The target is the CRISPR type III-B/RAMP module-associated protein Cmr5, from Eubacteriales.

Target sequence: MGDRLNNKKIIKTQKAFLMVKNFIERLYKNDFDNNIDDRENKGDNKENKRRKRLEKFKSYSVKMPTMIKVNGLINALAFIKGKNDEVHQYIYDSINDYYIEKFNPMADDIIKDILSNDGKIGDNHMEYQRVVTAEILSYLVWIKRFAVSEVNDLIENES

Starting minibinder: EDFLDFLSGTNKKLFKKFFKKFKKLLLNPSDANEQQIEFALAALDDFFGDNFGGGSAIAFFLDFF

Computed backbone of the complex, before any changes:
Amino acid sequence: MGDRLNNKKIIKTQKAFLMVKNFIERLYKNDFDNNIDDRENKGDNKENKRRKRLEKFKSYSVKMPTMIKVNGLINALAFIKGKNDEVHQYIYDSINDYYIEKFNPMADDIIKDILSNDGKIGDNHMEYQRVVTAEILSYLVWIKRFAVSEVNDLIENES
Amino acid sequence: EDFLDFLSGTNKKLFKKFFKKFKKLLLNPSDANEQQIEFALAALDDFFGDNFGGGSAIAFFLDFF
Repeated sequence: MGDRLNNKKIIKTQKAFLMVKNFIERLYKNDFDNNIDDRENKGDNKENKRRKRLEKFKSYSVKMPTMIKVNGLINALAFIKGKNDEVHQYIYDSINDYYIEKFNPMADDIIKDILSNDGKIGDNHMEYQRVVTAEILSYLVWIKRFAVSEVNDLIENES
Repeated sequence: EDFLDFLSGTNKKLFKKFFKKFKKLLLNPSDANEQQIEFALAALDDFFGDNFGGGSAIAFFLDFF
């Protein structure tokens, strides 16, 4: 079978869409699962908390490609990894999983793997980072497009 | 996104309809709809780029798929 190689653009696009859909499903499931013990927080109801998280997910997804273009891949990843909120952590984990599957199934962390290759390869490190950066950017542009579309649809329909 | 803001409401509605169909195809890819997905990806490349025909390719997709 050679059909997976012929459909790499479809697979990347599908993974980006599923990443967005999975965040939304997880958000609604966690709100439902937590509804038994949750209380409103400072006047916000459960729907307002969900809406704020959806808007954060959209906002951060929109910013990621620009952060990488302006600051470089490693700096952008380190920045979001240092955040302690669930939205940044979900985005980081999604980028990490995509990297591992595409570039090095033996790795456990994109930052560590890229930095360790700097010490091993030497000659081709700059080109490797450029290739990885372009691939991650392409994936994140699709995530941005789906995040904007899905979150806007949810907010408009629930209003 | 400046391009979408410049478009009329009709063109924005057409894009939203197309993108909704595209998303449904991505959730359930099959041999039967793979060519539709590839066509849609090419149309999106035209629409988001400066290439001619992005709007026309989207309209064609909606009429035929």

All structures and binding effects described here were computed, not observed in experiments.

## Variant 1: positions 19, 23, 27 and 48

The binder's Phe19 to Tyr, Lys23 to Tyr, Leu27 to Asn and Phe48 to Leu were together predicted to diminish binding sharply. No reliable complex emerged, so the starting design remained the reference for comparison.

Originally, Phe19 lay against the target's Phe146 and Ser149, Leu27 against Phe17 and Lys21, and Phe48 against Arg145. Lys23 formed salt bridges with the target's Glu150 and Asp153. Neutral tyrosine cannot replace that pairing, though no mutation could be blamed individually.

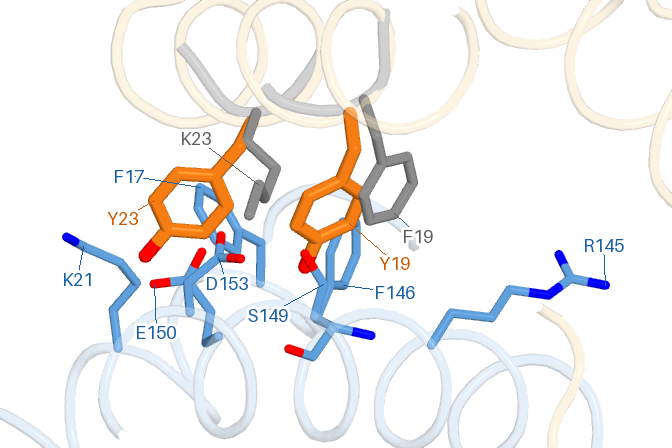
Lys23 to Tyr and Phe19 to Tyr on the reference pose, near the target's Phe146, Glu150 and Asp153, with old side chains gray, new ones orange and target residues blue. Throughout, dashed lines are the polar contacts of just the one model drawn; the text counts only contacts that most of the models share.

## Variant 2: position 64

Phe64 to Asn was expected to help, and became part of the reference. Neither side chain at this fourth-helix position steadily touched the target, although the binder's Phe3 gained packing on the target's Val148. The benefit was presumably indirect, perhaps through how the binder's helices settled.

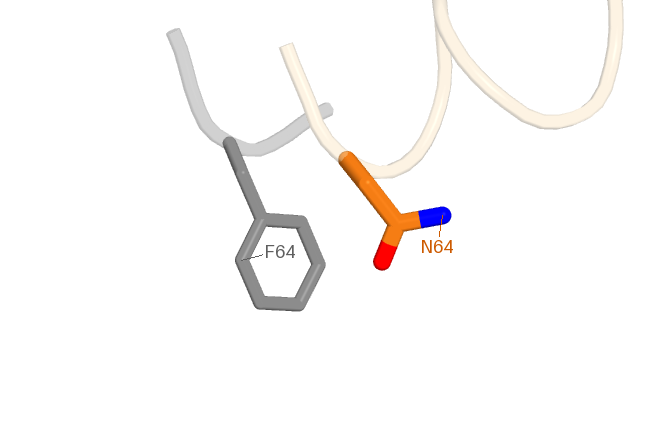
Phe64 to Asn, with no target residue near enough to show.

## Variant 3: position 22

With Phe22 to Leu, predicted affinity fell. The phenylalanine, in the binder's second helix, had spanned the target's Thr13, Trp142 and Phe146, whereas leucine reached only Phe146. The smaller side chain probably covered this largely aromatic patch less well, and Phe22 was retained.

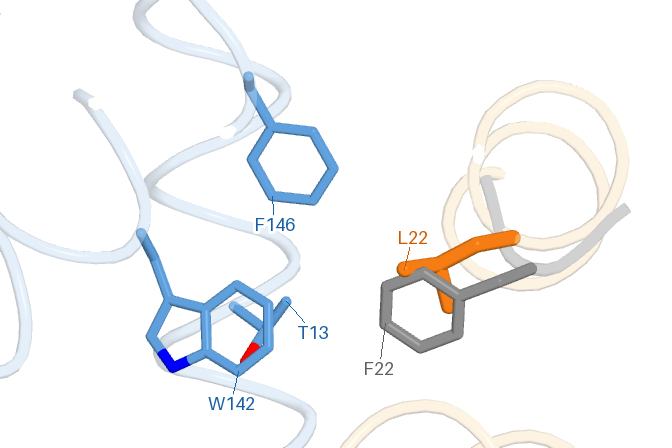
Phe22 to Leu beside the target's Thr13, Trp142 and Phe146.

## Variant 4: position 19

Phe19 to Met left predicted affinity about the same and was not adopted. Methionine kept the second helix's contact with the target's Phe146 but lost Ser149, which the binder's Leu4 now touched. A flexible hydrophobic side chain apparently could stand in for the ring here.

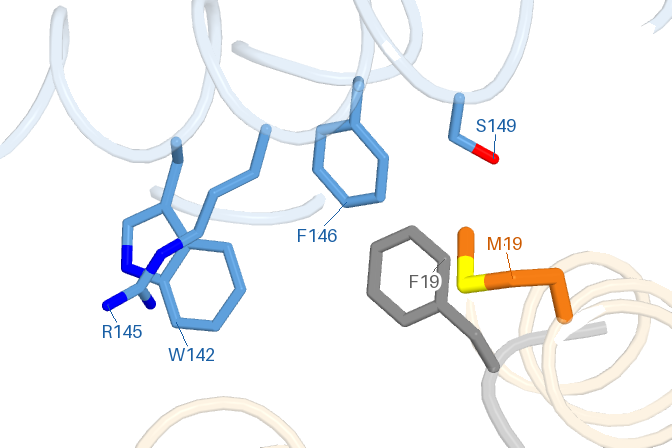
Phe19 to Met near the target's Trp142, Arg145, Phe146 and Ser149.

## Variant 5: positions 32, 41, 44 and 60

Ala32 to Ser, Leu41 to Ile, Leu44 to Met and Phe60 to Glu were jointly expected to enhance affinity. This variant became the reference.

In the third helix, Ile41 preserved leucine's packing on the target's Lys9, Ile10, Thr13 and Trp142. The longer Met44 kept Trp142 and added Arg145, whose side chain offers a hydrocarbon stretch to lie against. Positions 32 and 60 made no lasting target contact. Methionine's reach may have contributed, but it was not tested alone.

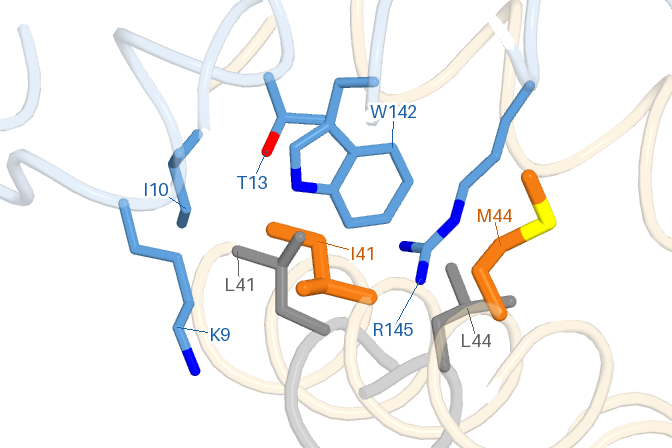
Leu41 to Ile and Leu44 to Met with the target's Lys9, Ile10, Thr13, Trp142 and Arg145.

## Variant 6: position 49

Gly49 to Ala made no clear difference to predicted binding, so glycine stayed. It had only grazed the target's Arg145, and alanine had no steady contact. Alanine generally stabilizes helices, but no advantage showed at this edge of the interface.

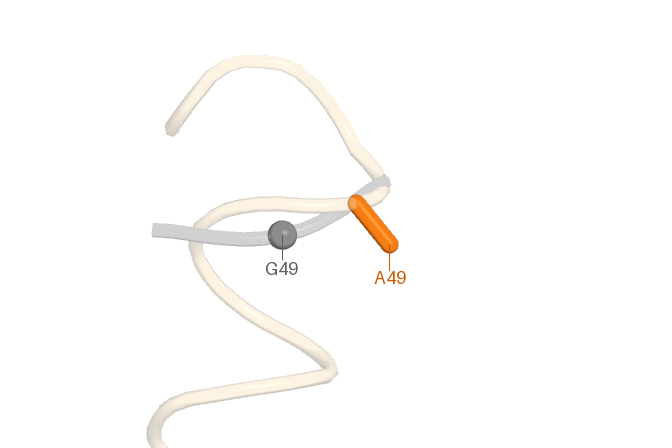
Gly49 to Ala, with no target residue within drawing range.

## Variant 7: positions 4, 12, 26 and 27

A binder carrying Leu4 to Ala, Lys12 to Arg, Leu26 to Tyr and Leu27 to Thr was far less likely to bind, by the model. It had no dependable pose and was dropped.

Leu26 had nestled among the target's Thr13, Gln14, Phe17 and Phe146, where tyrosine may have been too bulky. Shortening Leu4 and Leu27 could have cost packing on the target's Val148 and Phe17, respectively. Arginine preserved the charge that had paired Lys12 with the target's Glu156.

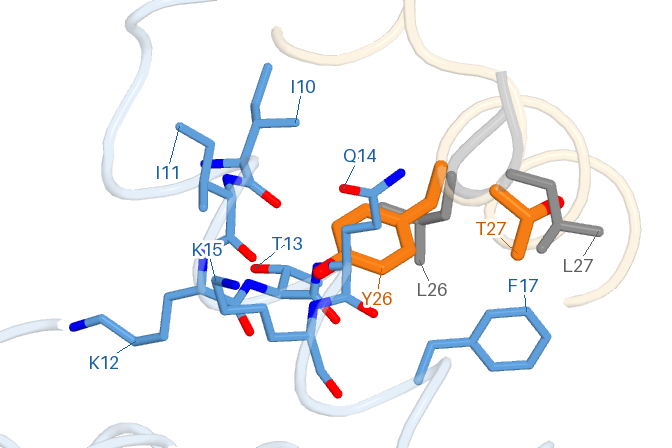
Leu26 to Tyr and Leu27 to Thr on the reference pose, near the target's Thr13, Gln14 and Phe17.

## Variant 8: positions 27, 29 and 48

Predicted affinity rose with Leu27 to Glu, Pro29 to Leu and Phe48 to Glu, and all three entered the reference.

Where Phe48 had merely rested on the target's Arg145, Glu48 formed salt bridges with Lys144 and Arg145, plausibly a better match for that basic patch. In the loop, Leu29 exchanged proline's contacts with the target's Leu5 and Gln14 for hydrophobic Ile10. Glu27 still touched the target's Phe17 but no longer Lys21. The gain could not be assigned to any one mutation.

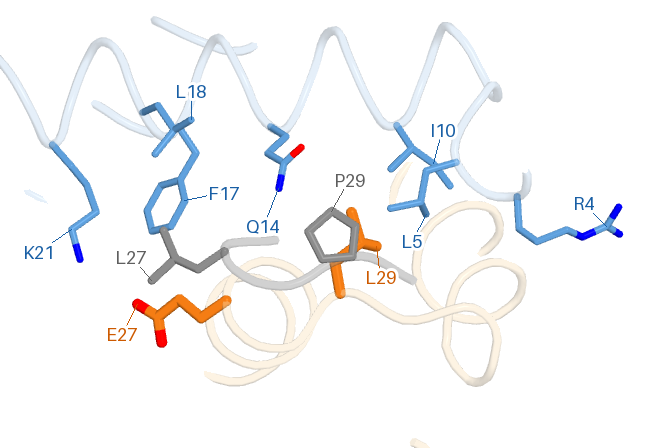
Pro29 to Leu and Leu27 to Glu near the target's Leu5, Ile10, Gln14, Phe17 and Lys21.

## Variant 9: positions 38, 63 and 65

Glu38 to Leu, Asp63 to Ile and Phe65 to Val were expected to hurt badly as a group, and were discarded. The model found no convincing complex. Only Glu38 had steadily touched the target, at Ile10, which leucine should suit chemically. The contacts therefore did not explain the result.

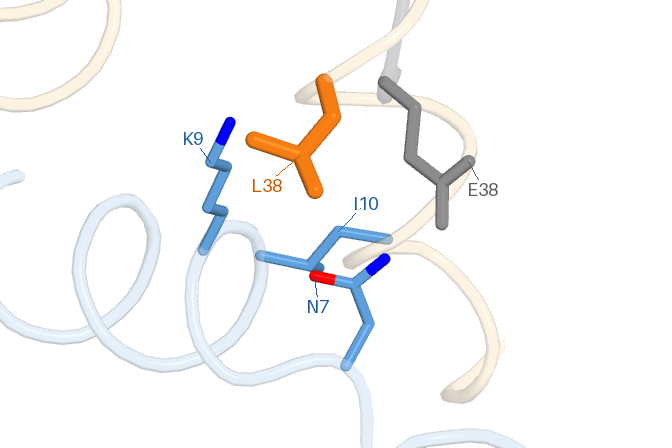
Glu38 to Leu on the reference pose, beside the target's Asn7, Lys9 and Ile10.

## Variant 10: positions 2, 19 and 63

Combining Asp2 to Thr, Phe19 to Met and Asp63 to Ile was predicted to diminish binding greatly, leaving no reliable pose. The reference stood.

Phe19 by now touched the target's Trp142, Arg145, Phe146 and Ser149, so replacing it may have cost more than in variant 4. Neither aspartate had a steady target contact, but Asp63 to Ile was shared with variant 9, making it a suspect.

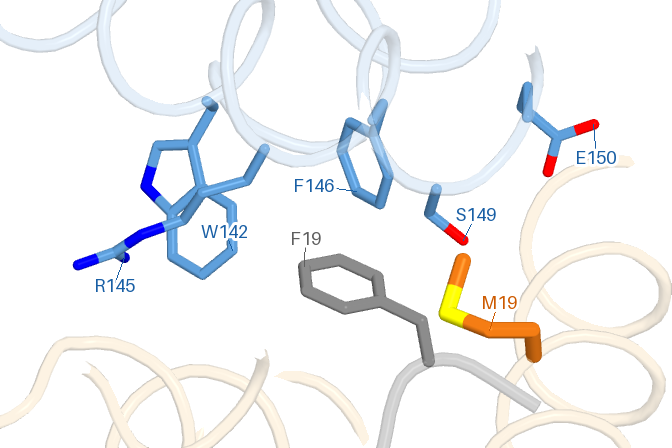
Phe19 to Met near the target's Trp142, Arg145, Phe146 and Ser149.

## Variant 11: positions 31, 34 and 45

Under Asp31 to Lys, Glu34 to Phe and Asp45 to Ala, predicted affinity fell steeply. The pose became uncertain, and none was kept.

Alanine could not maintain Asp45's salt bridge with the target's Arg145. Glu34 had leaned on the target's Ile10, while the loop residue Asp31 had no regular partner. Losing three acids may also have disfavored a target surface rich in lysine and arginine.

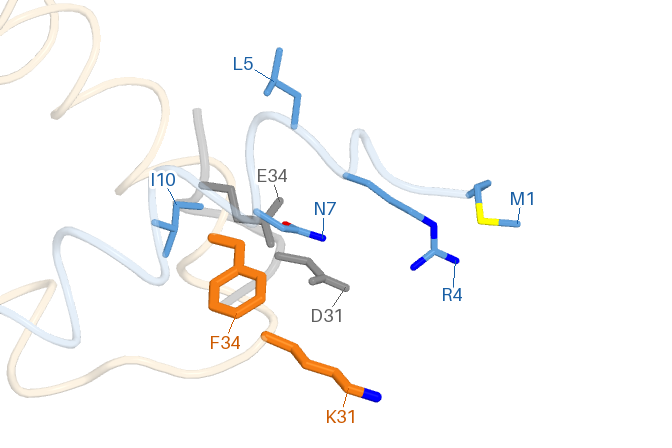
Glu34 to Phe and Asp31 to Lys near the target's Arg4, Leu5, Asn7 and Ile10.

## Variant 12: position 23

Lys23 to Ser was expected to reduce affinity, so lysine stayed. Serine still touched the target's Phe17, but lost the hydrogen bond to Ser149 and the salt bridges with Glu150 and Asp153. The binder's Phe15 also lost its packing. This acidic patch evidently favored a long, positively charged side chain.

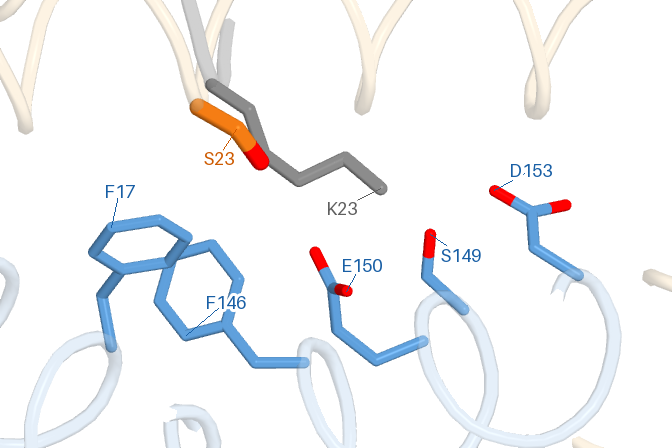
Lys23 to Ser with the target's Phe17, Ser149, Glu150 and Asp153.

## Variant 13: positions 4, 15, 22 and 49

Leu4 to Ile, Phe15 to Tyr, Phe22 to Leu and Gly49 to Arg made the binder less likely to bind, by the model, and were set aside.

Ile4 lost the target's Val148 and only brushed Val62. Tyr15 traded packing on the target's Arg145, Val148 and Ser149 for a hydrogen bond to Arg145's backbone. Leu22 again missed the target's Thr13, and Arg49 found no steady partner. Thinner packing was a plausible shared cause.

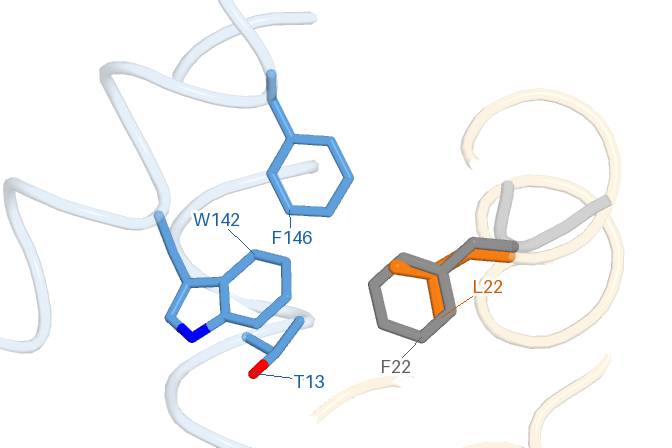
Phe22 to Leu against the target's Thr13, Trp142 and Phe146.

## Variant 14: position 63

Asp63 to Ile alone was expected to hurt severely, gave no trustworthy pose and was rejected. This mutation could therefore account for variants 9 and 10, leaving their other mutations unjudged. Because Asp63 had no steady target contact, the cause was unclear. A hydrophobic replacement may have disturbed the binder's fourth helix or its packing.

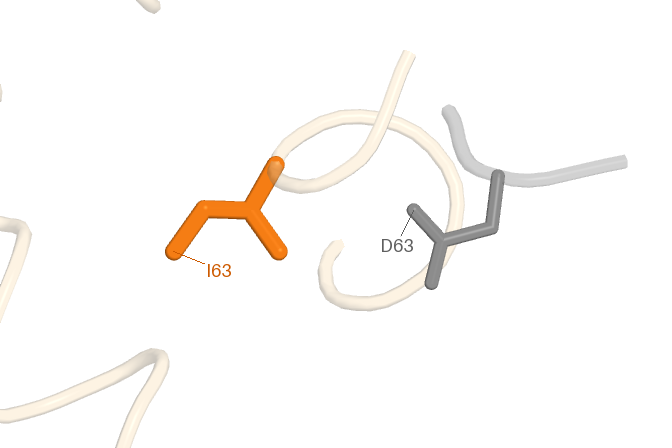
Asp63 to Ile on the reference pose, with no target residue close enough to draw.

## Variant 15: positions 1, 30 and 48

Glu1 to Trp, Ser30 to Gly and Glu48 to Tyr brought a large fall in predicted affinity, with no credible complex, and were not retained.

Tyrosine removed the charge that paired with the target's Lys144 and Arg145. Yet earlier references had held a pose with Phe48, so the other mutations may have mattered. Glu1 had touched the target's Val62, and glycine could have loosened the loop at position 30, which made no steady contact.

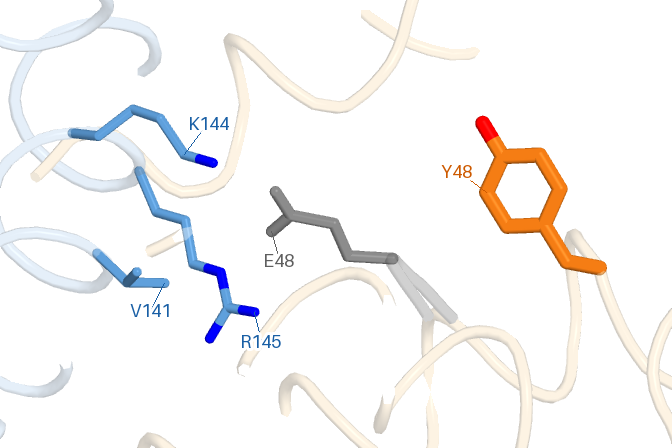
Glu48 to Tyr on the reference pose, near the target's Val141, Lys144 and Arg145.

## Variant 16: positions 22, 26 and 27

Together, Phe22 to Leu, Leu26 to Phe and Glu27 to Arg were expected to reduce affinity drastically. No reliable pose remained, and the reference was unchanged.

Leu22 had already been unfavorable alone. Phe26 added bulk where leucine had fitted against the target's Phe17 and Phe146, and Arg27 reversed a charge beside Phe17. Crowding was possible, as in variant 7, but position 26 was never changed alone.

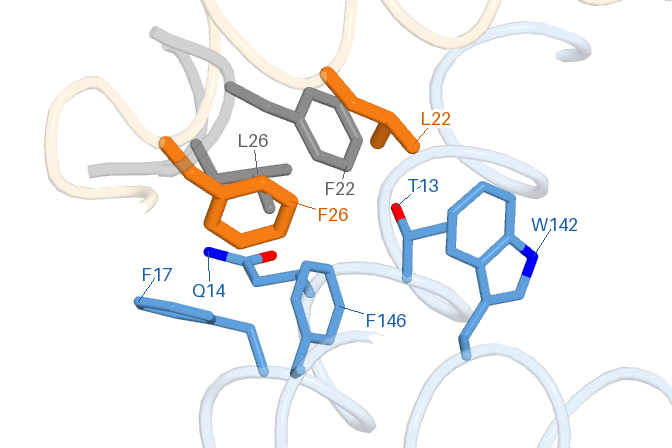
Leu26 to Phe and Phe22 to Leu on the reference pose, near the target's Thr13, Phe17, Trp142 and Phe146.

## What the predictions favored

The best design was variant 8, which also carried the mutations of variants 2 and 5. It had a confidently modelled interface and was far more likely to bind than the starting design, by the model.

Final sequence: EDFLDFLSGTNKKLFKKFFKKFKKLLENLSDSNEQQIEFAIAAMDDFEGDNFGGGSAIAEFLDNF

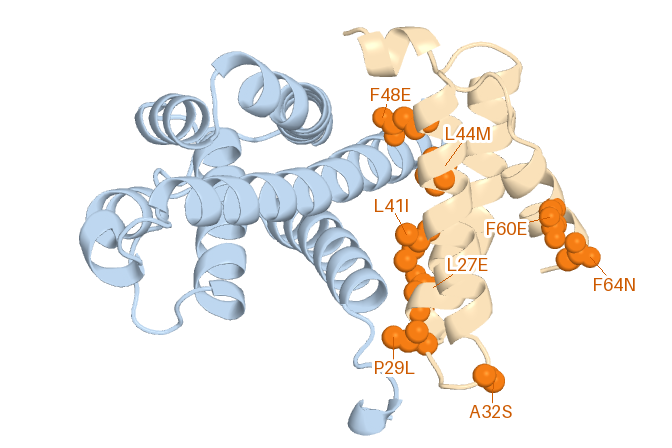
The final complex, with the target pale blue, the binder pale orange and side chains differing from the start as orange spheres.

The predictions favored hydrophobic coverage of the target's Trp142 and Phe146, with an aromatic ring at binder position 22 and Phe19, Leu26, Ile41 and Met44 around it. The binder's Phe3, Leu4 and Phe15 extended this packing to the target's Val148, while Leu29 and Ile37 covered its Ile10.

Complementary charges flanked the packing. The model preferred a long basic side chain at binder position 23, facing the target's Glu150 and Asp153. Acids at binder positions 45 and 48 suited the target's Lys144 and Arg145 patch, although that evidence came from combined mutations.

Away from the interface, the predictions favored polar Asp63 and Asn64. The clearest changes to avoid were shrinking Phe22, removing the reach and charge of Lys23, and placing isoleucine at position 63. Aromatic residues at position 26 were also suspect, on weaker evidence.